The target was a DksA C4-type domain-containing protein from Rhizobiaceae. Its binding site comprised a helical face, neighbouring strands and a loop, and presented aromatic, aliphatic and charged side chains.

Target sequence: MTPTIDHLPKGWQPLAQEFVEKTEREFRGIVITNLSAKSGWLSVDIDKNTVRMQDFWRATKLCEGLSSTSWNVCVECGSHHAEQRPGHIMPICDDCLN

The starting design was a helical minibinder of 85 residues: MVQEIIDRIDNLMDDFVDEMFGEDGEGLSRADMRRIAEDLLADAEALVKELEEEAAAEGDNSKRVILMLKMADSMIDYVRSQLNS

The predicted pose of the binder on its target:
Amino acid sequence: MTPTIDHLPKGWQPLAQEFVEKTEREFRGIVITNLSAKSGWLSVDIDKNTVRMQDFWRATKLCEGLSSTSWNVCVECGSHHAEQRPGHIMPICDDCLN
Amino acid sequence: MVQEIIDRIDNLMDDFVDEMFGEDGEGLSRADMRRIAEDLLADAEALVKELEEEAAAEGDNSKRVILMLKMADSMIDYVRSQLNS
Repeated sequence: MTPTIDHLPKGWQPLAQEFVEKTEREFRGIVITNLSAKSGWLSVDIDKNTVRMQDFWRATKLCEGLSSTSWNVCVECGSHHAEQRPGHIMPICDDCLN
Repeated sequence: MVQEIIDRIDNLMDDFVDEMFGEDGEGLSRADMRRIAEDLLADAEALVKELEEEAAAEGDNSKRVILMLKMADSMIDYVRSQLNS
């Protein structure tokens, strides 16, 4: 439907690209249906019908690992030293904030 | 402790995969596979409730709790949907 990575904040695009490449490499036939910026973190949806039961727990942990990582990644520059701050929905590092 | 319950959920799910799809799962009947999955669902739902209760008692609203609850619910729903198909 849409170019899921191009619509993400600029600083998160490399992180999302690496996730897609790793996920497709590790889980043959998996379909990622959505990547979106929600409430301060990067959220991912997968098509459960493309994941074997034996792989599902590991796939789920990989997806939530992306969300956890994005918590501290600057939406502007991709620095891993960003934080969510009062008044800011999305994580931003000190350099980009100023 | 909240972290201990989180680890127990992770271990439960890993053990399920080993039991169902590891070498120990060779020769499982359809009835055995259904029983193992139903036992997982019961055990997982109990641990999820335990995690919710312990997190509330400690006032723990951390992301690790939120993410584990989401992951466990997703796995429970997935396994249940596979049993019904």

All structures and binding effects described here were computed, and none was measured experimentally.

The binder's third helix lay across the site, with Lys63, Ile66 and Leu67 against target Trp41, and Met71, Met75 and Tyr78 along the helical face. Its first helix reached target Met53, Gln54, Trp57 and Lys61. Each variant introduced binder substitutions into the running best, initially the starting design, and was compared with it.

## Variant 1: Positions 10, 70 and 71

The first variant combined Asp10His + Lys70Ser + Met71Asn. Asp10 had hydrogen-bonded to target Trp57 and paired with Lys61, Lys70 had formed a salt bridge with Glu64, and Met71 had rested on Trp57, Thr60, Lys61 and Glu64.

Predicted binding was essentially unchanged, and the starting design was retained. His10 lay against target Trp57 and hydrogen-bonded to Glu64, Ser70 had no lasting partner, and Asn71 touched only Thr60. New contacts, including one between binder Asp14 and target Trp57, may have offset the losses.

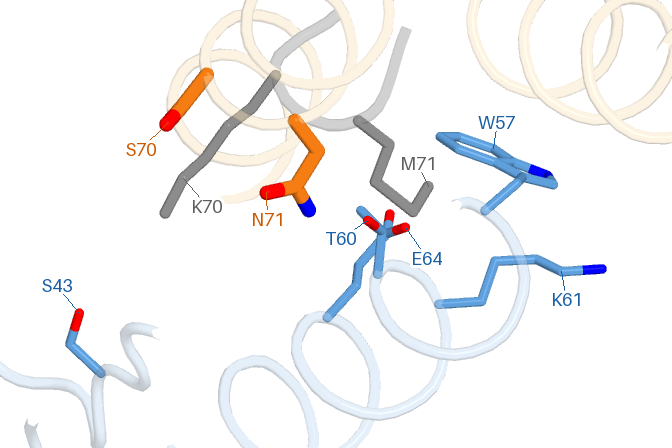
Met71Asn and Lys70Ser beside target Trp57, Thr60, Lys61 and Glu64, with old side chains in gray, new ones in orange and target residues in blue. Only one of the repeated predictions is pictured each time, with dashes for its possible hydrogen bonds; the description keeps to bonds found in a majority of the models.

## Variant 2: Position 68

Met68Lys replaced a third-helix methionine that had leaned on target Trp57. The modelled interaction became stronger, and this variant became the running best.

Lys68 formed a salt bridge with target Glu64, suggesting that a flexible cation suited this spot better than a hydrophobic chain. The surroundings also shifted: binder Asp14 took over from Asp10 at target Trp57 and Lys61, while binder Leu67 reached target Trp71 and binder Lys63 reached Gln84.

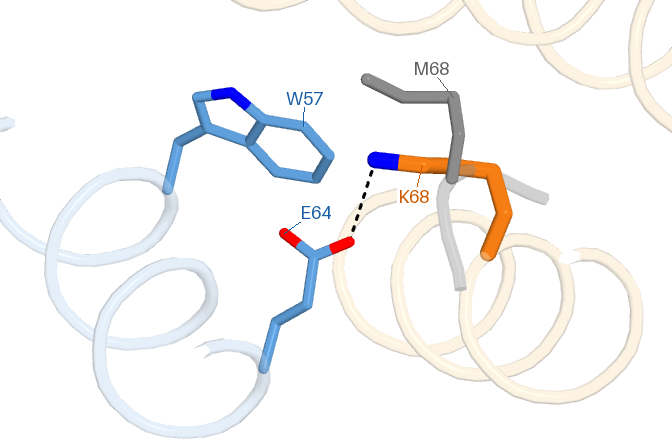
Met68Lys with target Trp57 and Glu64.

## Variant 3: Positions 67, 71 and 81

Leu67Asn + Met71Asp + Ser81Phe altered the third helix. Leu67 had nestled among target Trp41, Glu64, Ser67 and Trp71, Met71 had covered the surface from Trp57 to Glu64, and Ser81 had grazed Lys48.

The combination was predicted to bind far worse and was discarded. Asn67 hydrogen-bonded to target Glu64 but left both tryptophans, Asp71 brought a negative charge close to Glu64, and Phe81 only brushed Asn49. Lost hydrophobic packing and charge repulsion were both plausible causes.

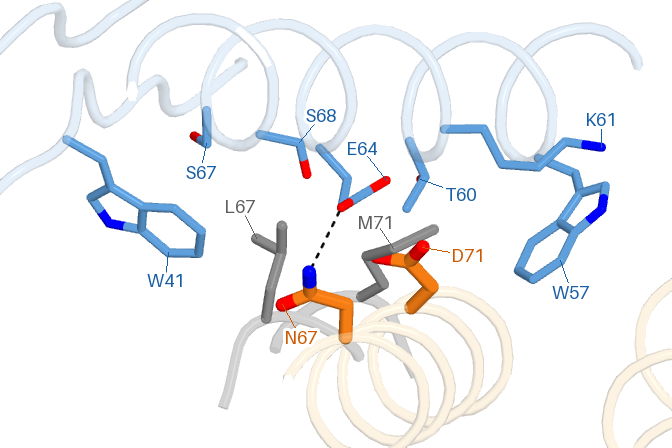
Met71Asp and Leu67Asn among target Trp41, Trp57, Thr60, Glu64 and their neighbours.

## Variant 4: Position 30

Arg30Glu reversed a charge on the second helix, where the arginine had no persistent contact with the target. The variant performed comparably in silico and was not adopted. Glu30 also lacked a partner, so this position probably lay too far away for its charge to matter.

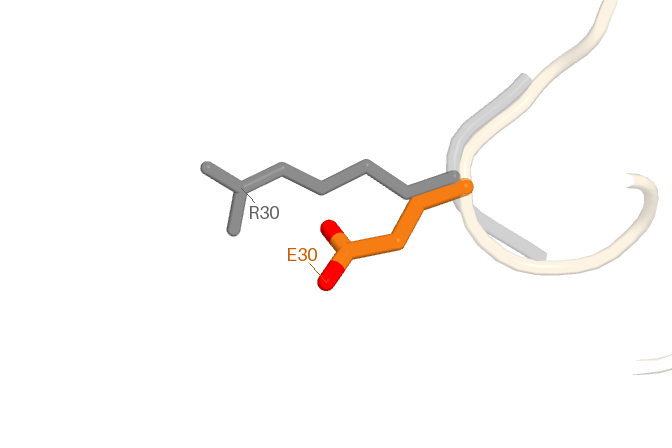
Arg30Glu, with no target residue near enough to be drawn.

## Variant 5: Position 14

Asp14Glu lengthened a first-helix acid that had hydrogen-bonded to target Trp57 and paired with Lys61. The modelled interaction held steady, and the running best stood. Glu14 kept the salt bridge but lost the hydrogen bond, while binder Ile9 came to rest on target Trp57. Either acid appeared adequate here.

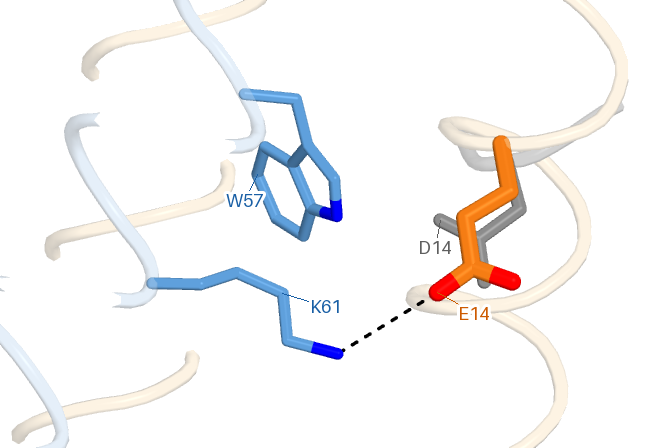
Asp14Glu beside target Trp57 and Lys61.

## Variant 6: Positions 13, 67 and 82

In Met13Trp + Leu67Ser + Gln82Tyr, the original residues had contacted target Trp57, the Trp41 and Trp71 patch, and Met53, respectively. These substitutions were predicted to weaken binding greatly and were not kept.

Trp13 and Tyr82 retained their predecessors' partners, but the new serine left target Trp41 and scarcely reached Glu64 or Trp71. A small polar side chain probably covered this aromatic patch poorly, although the added bulk elsewhere could have contributed.

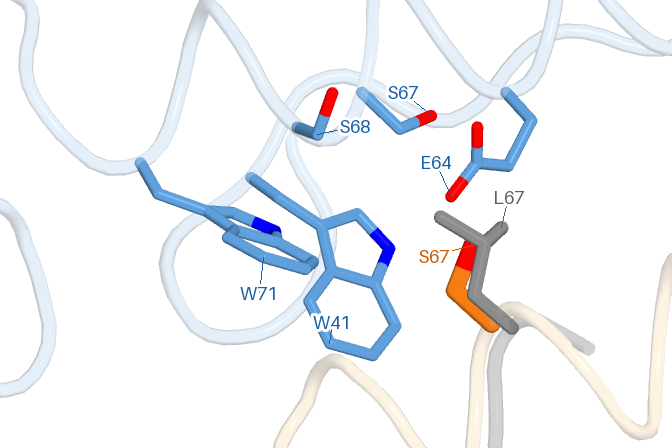
Leu67Ser facing target Trp41, Glu64, Ser67, Ser68 and Trp71.

## Variant 7: Position 77

Asp77Lys put a positive charge where the aspartate had formed a salt bridge with target Lys48. Predicted binding hardly moved, so the aspartate stayed. Lys77 made no stable contact with the target. The original pair evidently contributed little, perhaps because water screened it and the flexible lysines could avoid each other.

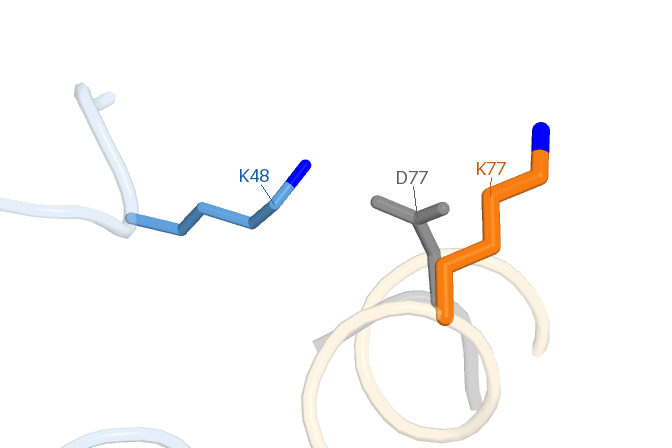
Asp77Lys near target Lys48.

## Variant 8: Positions 13, 67 and 74

Met13Ile + Leu67Ser + Ser74Trp replaced the residues lying against target Trp57, the Trp41 and Trp71 patch, and Phe56, respectively. The variant underperformed by a wide margin in silico and was set aside.

Ile13 remained on target Trp57, but the new serine touched only Glu64. Trp74 spread across target Asp45, Phe56, Thr60 and Cys63, and binder Lys68 lost its salt bridge. Removing the leucine was again a likely cause, and the large indole may also have disturbed the seating of the helix.

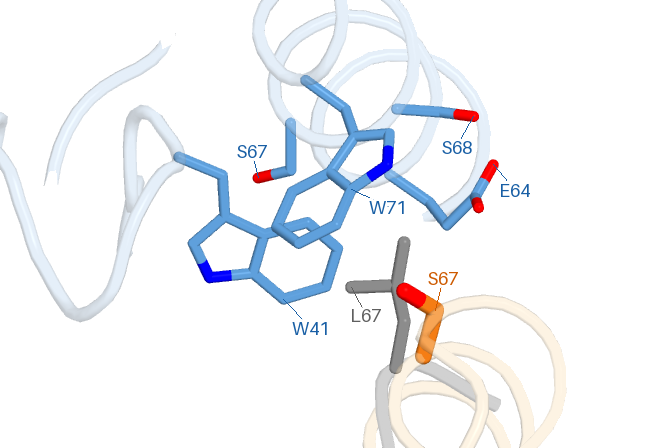
Leu67Ser with target Trp41, Glu64, Ser67, Ser68 and Trp71.

## Variant 9: Positions 21, 63 and 64

Phe21Met + Lys63Tyr + Arg64Glu affected both ends of the interface. Phe21 had covered target Met53 and Gln54, Lys63 had lain on Trp41 and Trp71 while hydrogen-bonding to Gln84, and Arg64 had skimmed Trp71.

The modelled interaction became much weaker, and none of these substitutions was carried forward. Met21 kept only target Gln54, Tyr63 kept only Trp41, and the new glutamate had no steady partner. Reduced coverage of target Met53 and Trp71 could explain the decline, but the individual effects could not be separated.

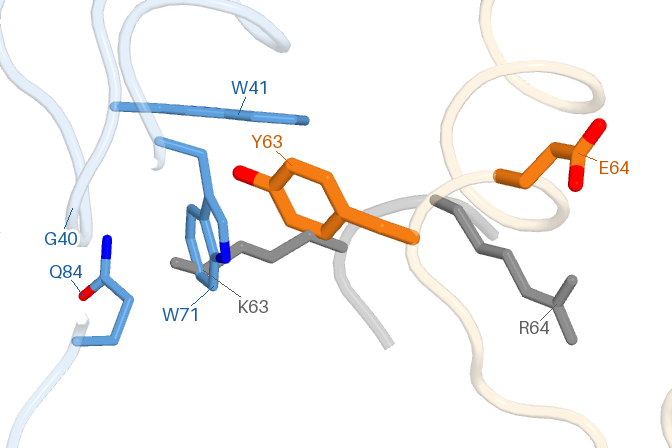
Lys63Tyr and Arg64Glu near target Gly40, Trp41, Trp71 and Gln84.

## Variant 10: Positions 10, 67 and 77

Asp10Gln + Leu67Ala + Asp77Ser came next. Asp10 had only brushed target Trp57, Leu67 had bridged Trp41 and Trp71, and Asp77 had paired with Lys48. The variant was predicted to bind much worse and was dropped.

Gln10 and Ser77 made only glancing contacts, and Ala67 reached target Trp41 alone. Because position 10 was peripheral and Asp77 had already proved replaceable, the leucine's removal was the likeliest cause. Its size, as well as its nonpolar character, seemed to matter.

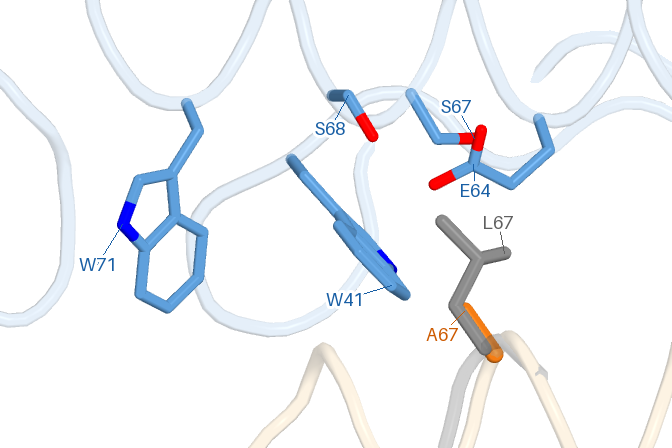
Leu67Ala opposite target Trp41, Glu64, Ser67, Ser68 and Trp71.

## Variant 11: Positions 13, 74 and 77

Met13Ile + Ser74Phe + Asp77Glu changed residues that had contacted target Trp57, Phe56 and Lys48, respectively. The variant underperformed in silico, leaving the running best in place.

Ile13 still met target Trp57, but Phe74 lay against Ile46, Lys48 and Thr60 instead of Phe56, and Glu77 barely reached Lys48. Binder Asp14 and Phe16 also lost contacts. Crowding at position 74 would fit both this variant and Variant 8, although both also carried Met13Ile.

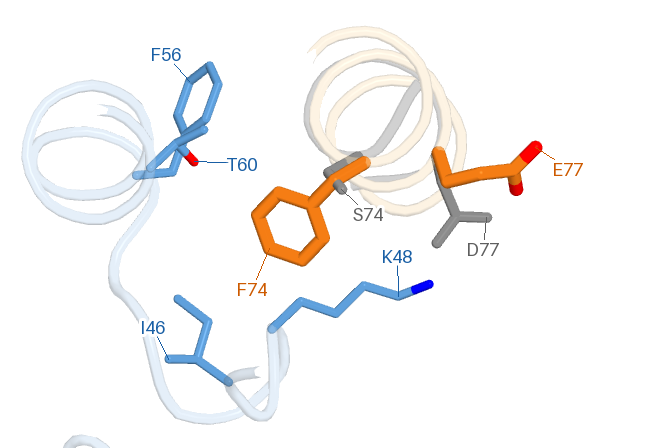
Ser74Phe and Asp77Glu among target Ile46, Lys48, Phe56 and Thr60.

## Variant 12: Positions 66, 71 and 74

Ile66Lys + Met71Ala + Ser74Ala lay along the third helix. Ile66 had rested on target Trp41, Met71 on Trp57, Thr60, Lys61 and Glu64, and Ser74 on Phe56. Together the substitutions were predicted to strengthen binding, and all were carried into the running best.

Lys66 still lay on target Trp41, Ala71 touched only Trp57, and Ala74 stayed on Phe56. With no new partners, the contacts did not explain the gain. Alanine favours helices and may have allowed a closer fit, while lysine can lay its aliphatic stem along an aromatic ring.

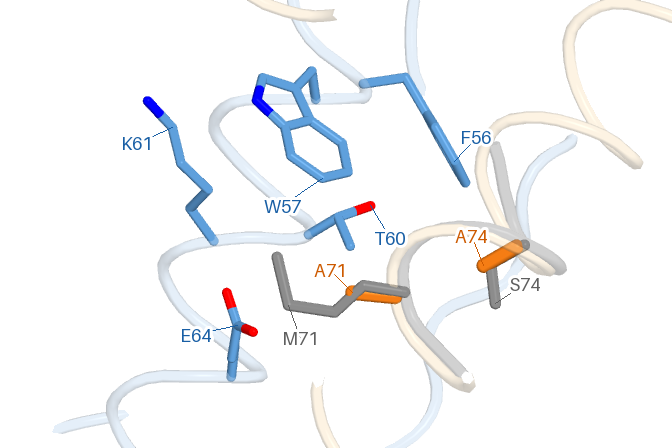
Met71Ala and Ser74Ala against target Phe56, Trp57, Thr60, Lys61 and Glu64.

## Variant 13: Position 81

Ser81Asp introduced an acid where the serine had just grazed target Lys48. The modelled interaction was about as strong as before, and the substitution was not retained. Asp81 did form a salt bridge with that lysine, but the attraction may have barely repaid the cost of displacing water from the charges.

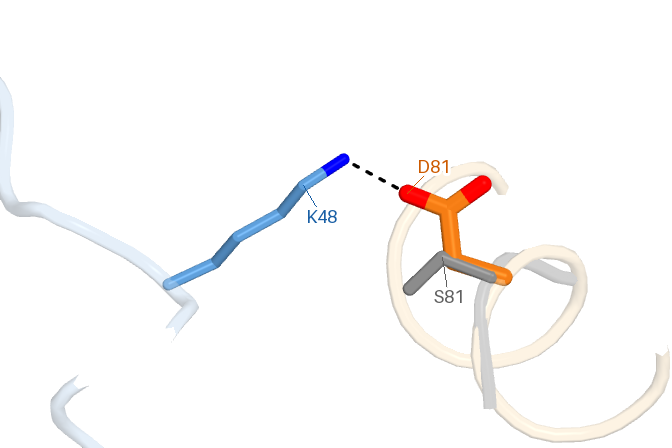
Ser81Asp beside target Lys48.

## Variant 14: Position 77

Asp77Asn neutralised the residue that had paired with target Lys48. Binding was predicted to remain similar, and the running best was unchanged. Asn77 touched the lysine only lightly, supporting the inference from Asp77Lys that this salt bridge was dispensable.

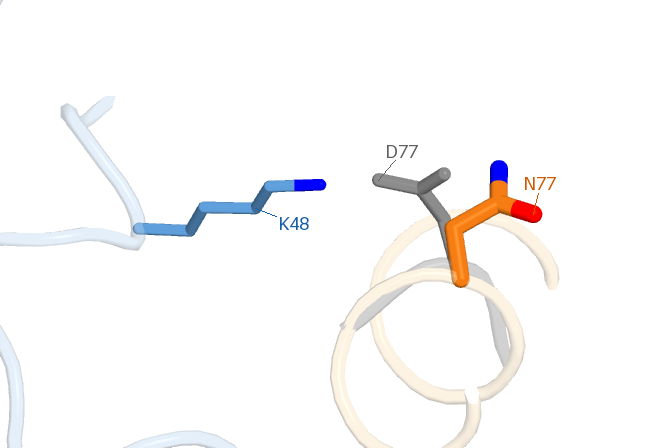
Asp77Asn beside target Lys48.

## Variant 15: Position 18

Asp18Glu extended a first-helix residue that had no regular target partner. The variant roughly matched the running best in silico and was not taken up. Glu18 likewise made no lasting contact, so the extra methylene presumably left the interface undisturbed.

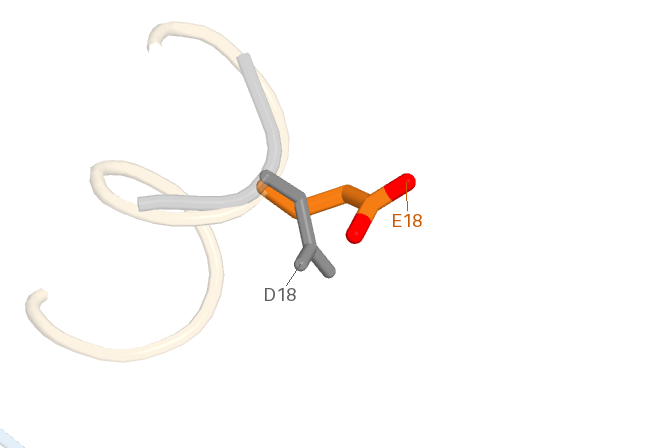
Asp18Glu, with no target residue within drawing range.

## Variant 16: Positions 7, 37 and 63

Asp7Asn + Ala37Met + Lys63Leu placed a substitution in each helix. Neither Asp7 nor Ala37 had engaged the target, whereas Lys63 had lain on target Trp41 and Trp71 and hydrogen-bonded to Gln84. The variant outperformed the running best in silico and replaced it.

Asn7 remained unengaged, Met37 reached target Met53 from the second helix, and Leu63 covered both tryptophans without the hydrogen bond. Binder Leu67 lost contact with target Glu64 and Trp71. Added hydrophobic burial at either end of the site was a plausible explanation, though no substitution was tested alone.

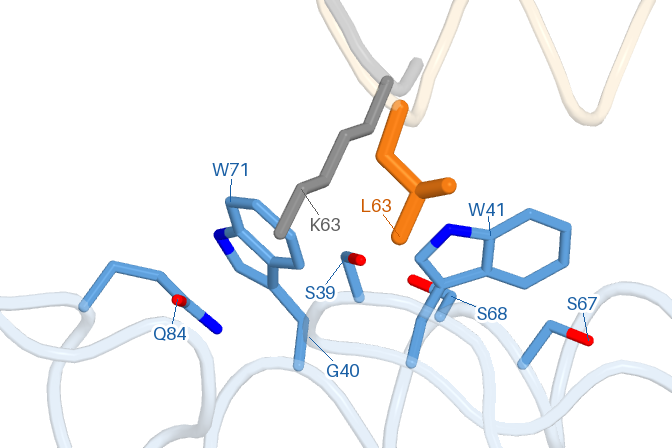
Lys63Leu near target Trp41, Trp71, Gln84 and surrounding residues.

## The resulting design

Variant 16 was the best design overall: MVQEIINRIDNLMDDFVDEMFGEDGEGLSRADMRRIMEDLLADAEALVKELEEEAAAEGDNSLRVKLKLKAADAMIDYVRSQLNS

It carried Asp7Asn + Ala37Met + Lys63Leu + Ile66Lys + Met68Lys + Met71Ala + Ser74Ala. It was predicted to bind far better than the starting design, and its interface was modelled with confidence.

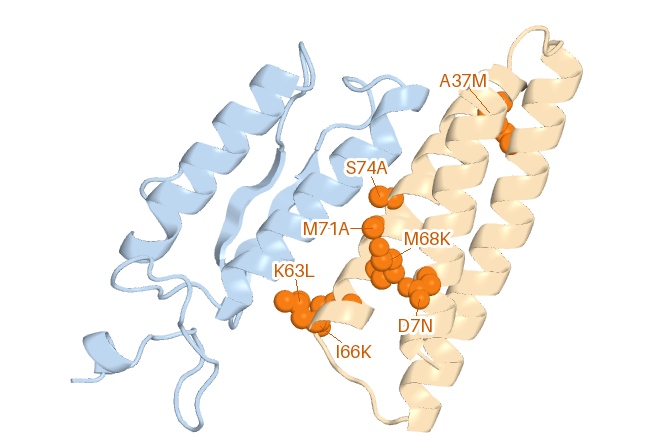
The final complex, with the target in pale blue, the binder in pale orange and side chains differing from the start as orange spheres.

## What the target required

The predictions favoured hydrophobic coverage at both ends of the site. Binder Leu63, Leu67 and Lys66 covered the patch around target Trp41, while binder Phe16, Phe21, Met37 and Tyr78 surrounded target Met53. Tyr78 also hydrogen-bonded to the target backbone, although it was never varied. In between, the preferred arrangement placed small residues at binder positions 71 and 74, with Met13 and Met75 alongside, against target Phe56 and Trp57.

The best-supported charge was binder Lys68 opposite target Glu64, the only substitution to improve predicted binding alone. Either acid served at binder position 14, and pairing with target Lys48 made little difference. The predictions argued against small or polar residues at binder position 67, which always accompanied a large decline. More tentatively, they disfavoured an acid at 71, an aromatic ring at 74 and reduced coverage of target Met53 and Trp71, all of which were tested only alongside other substitutions.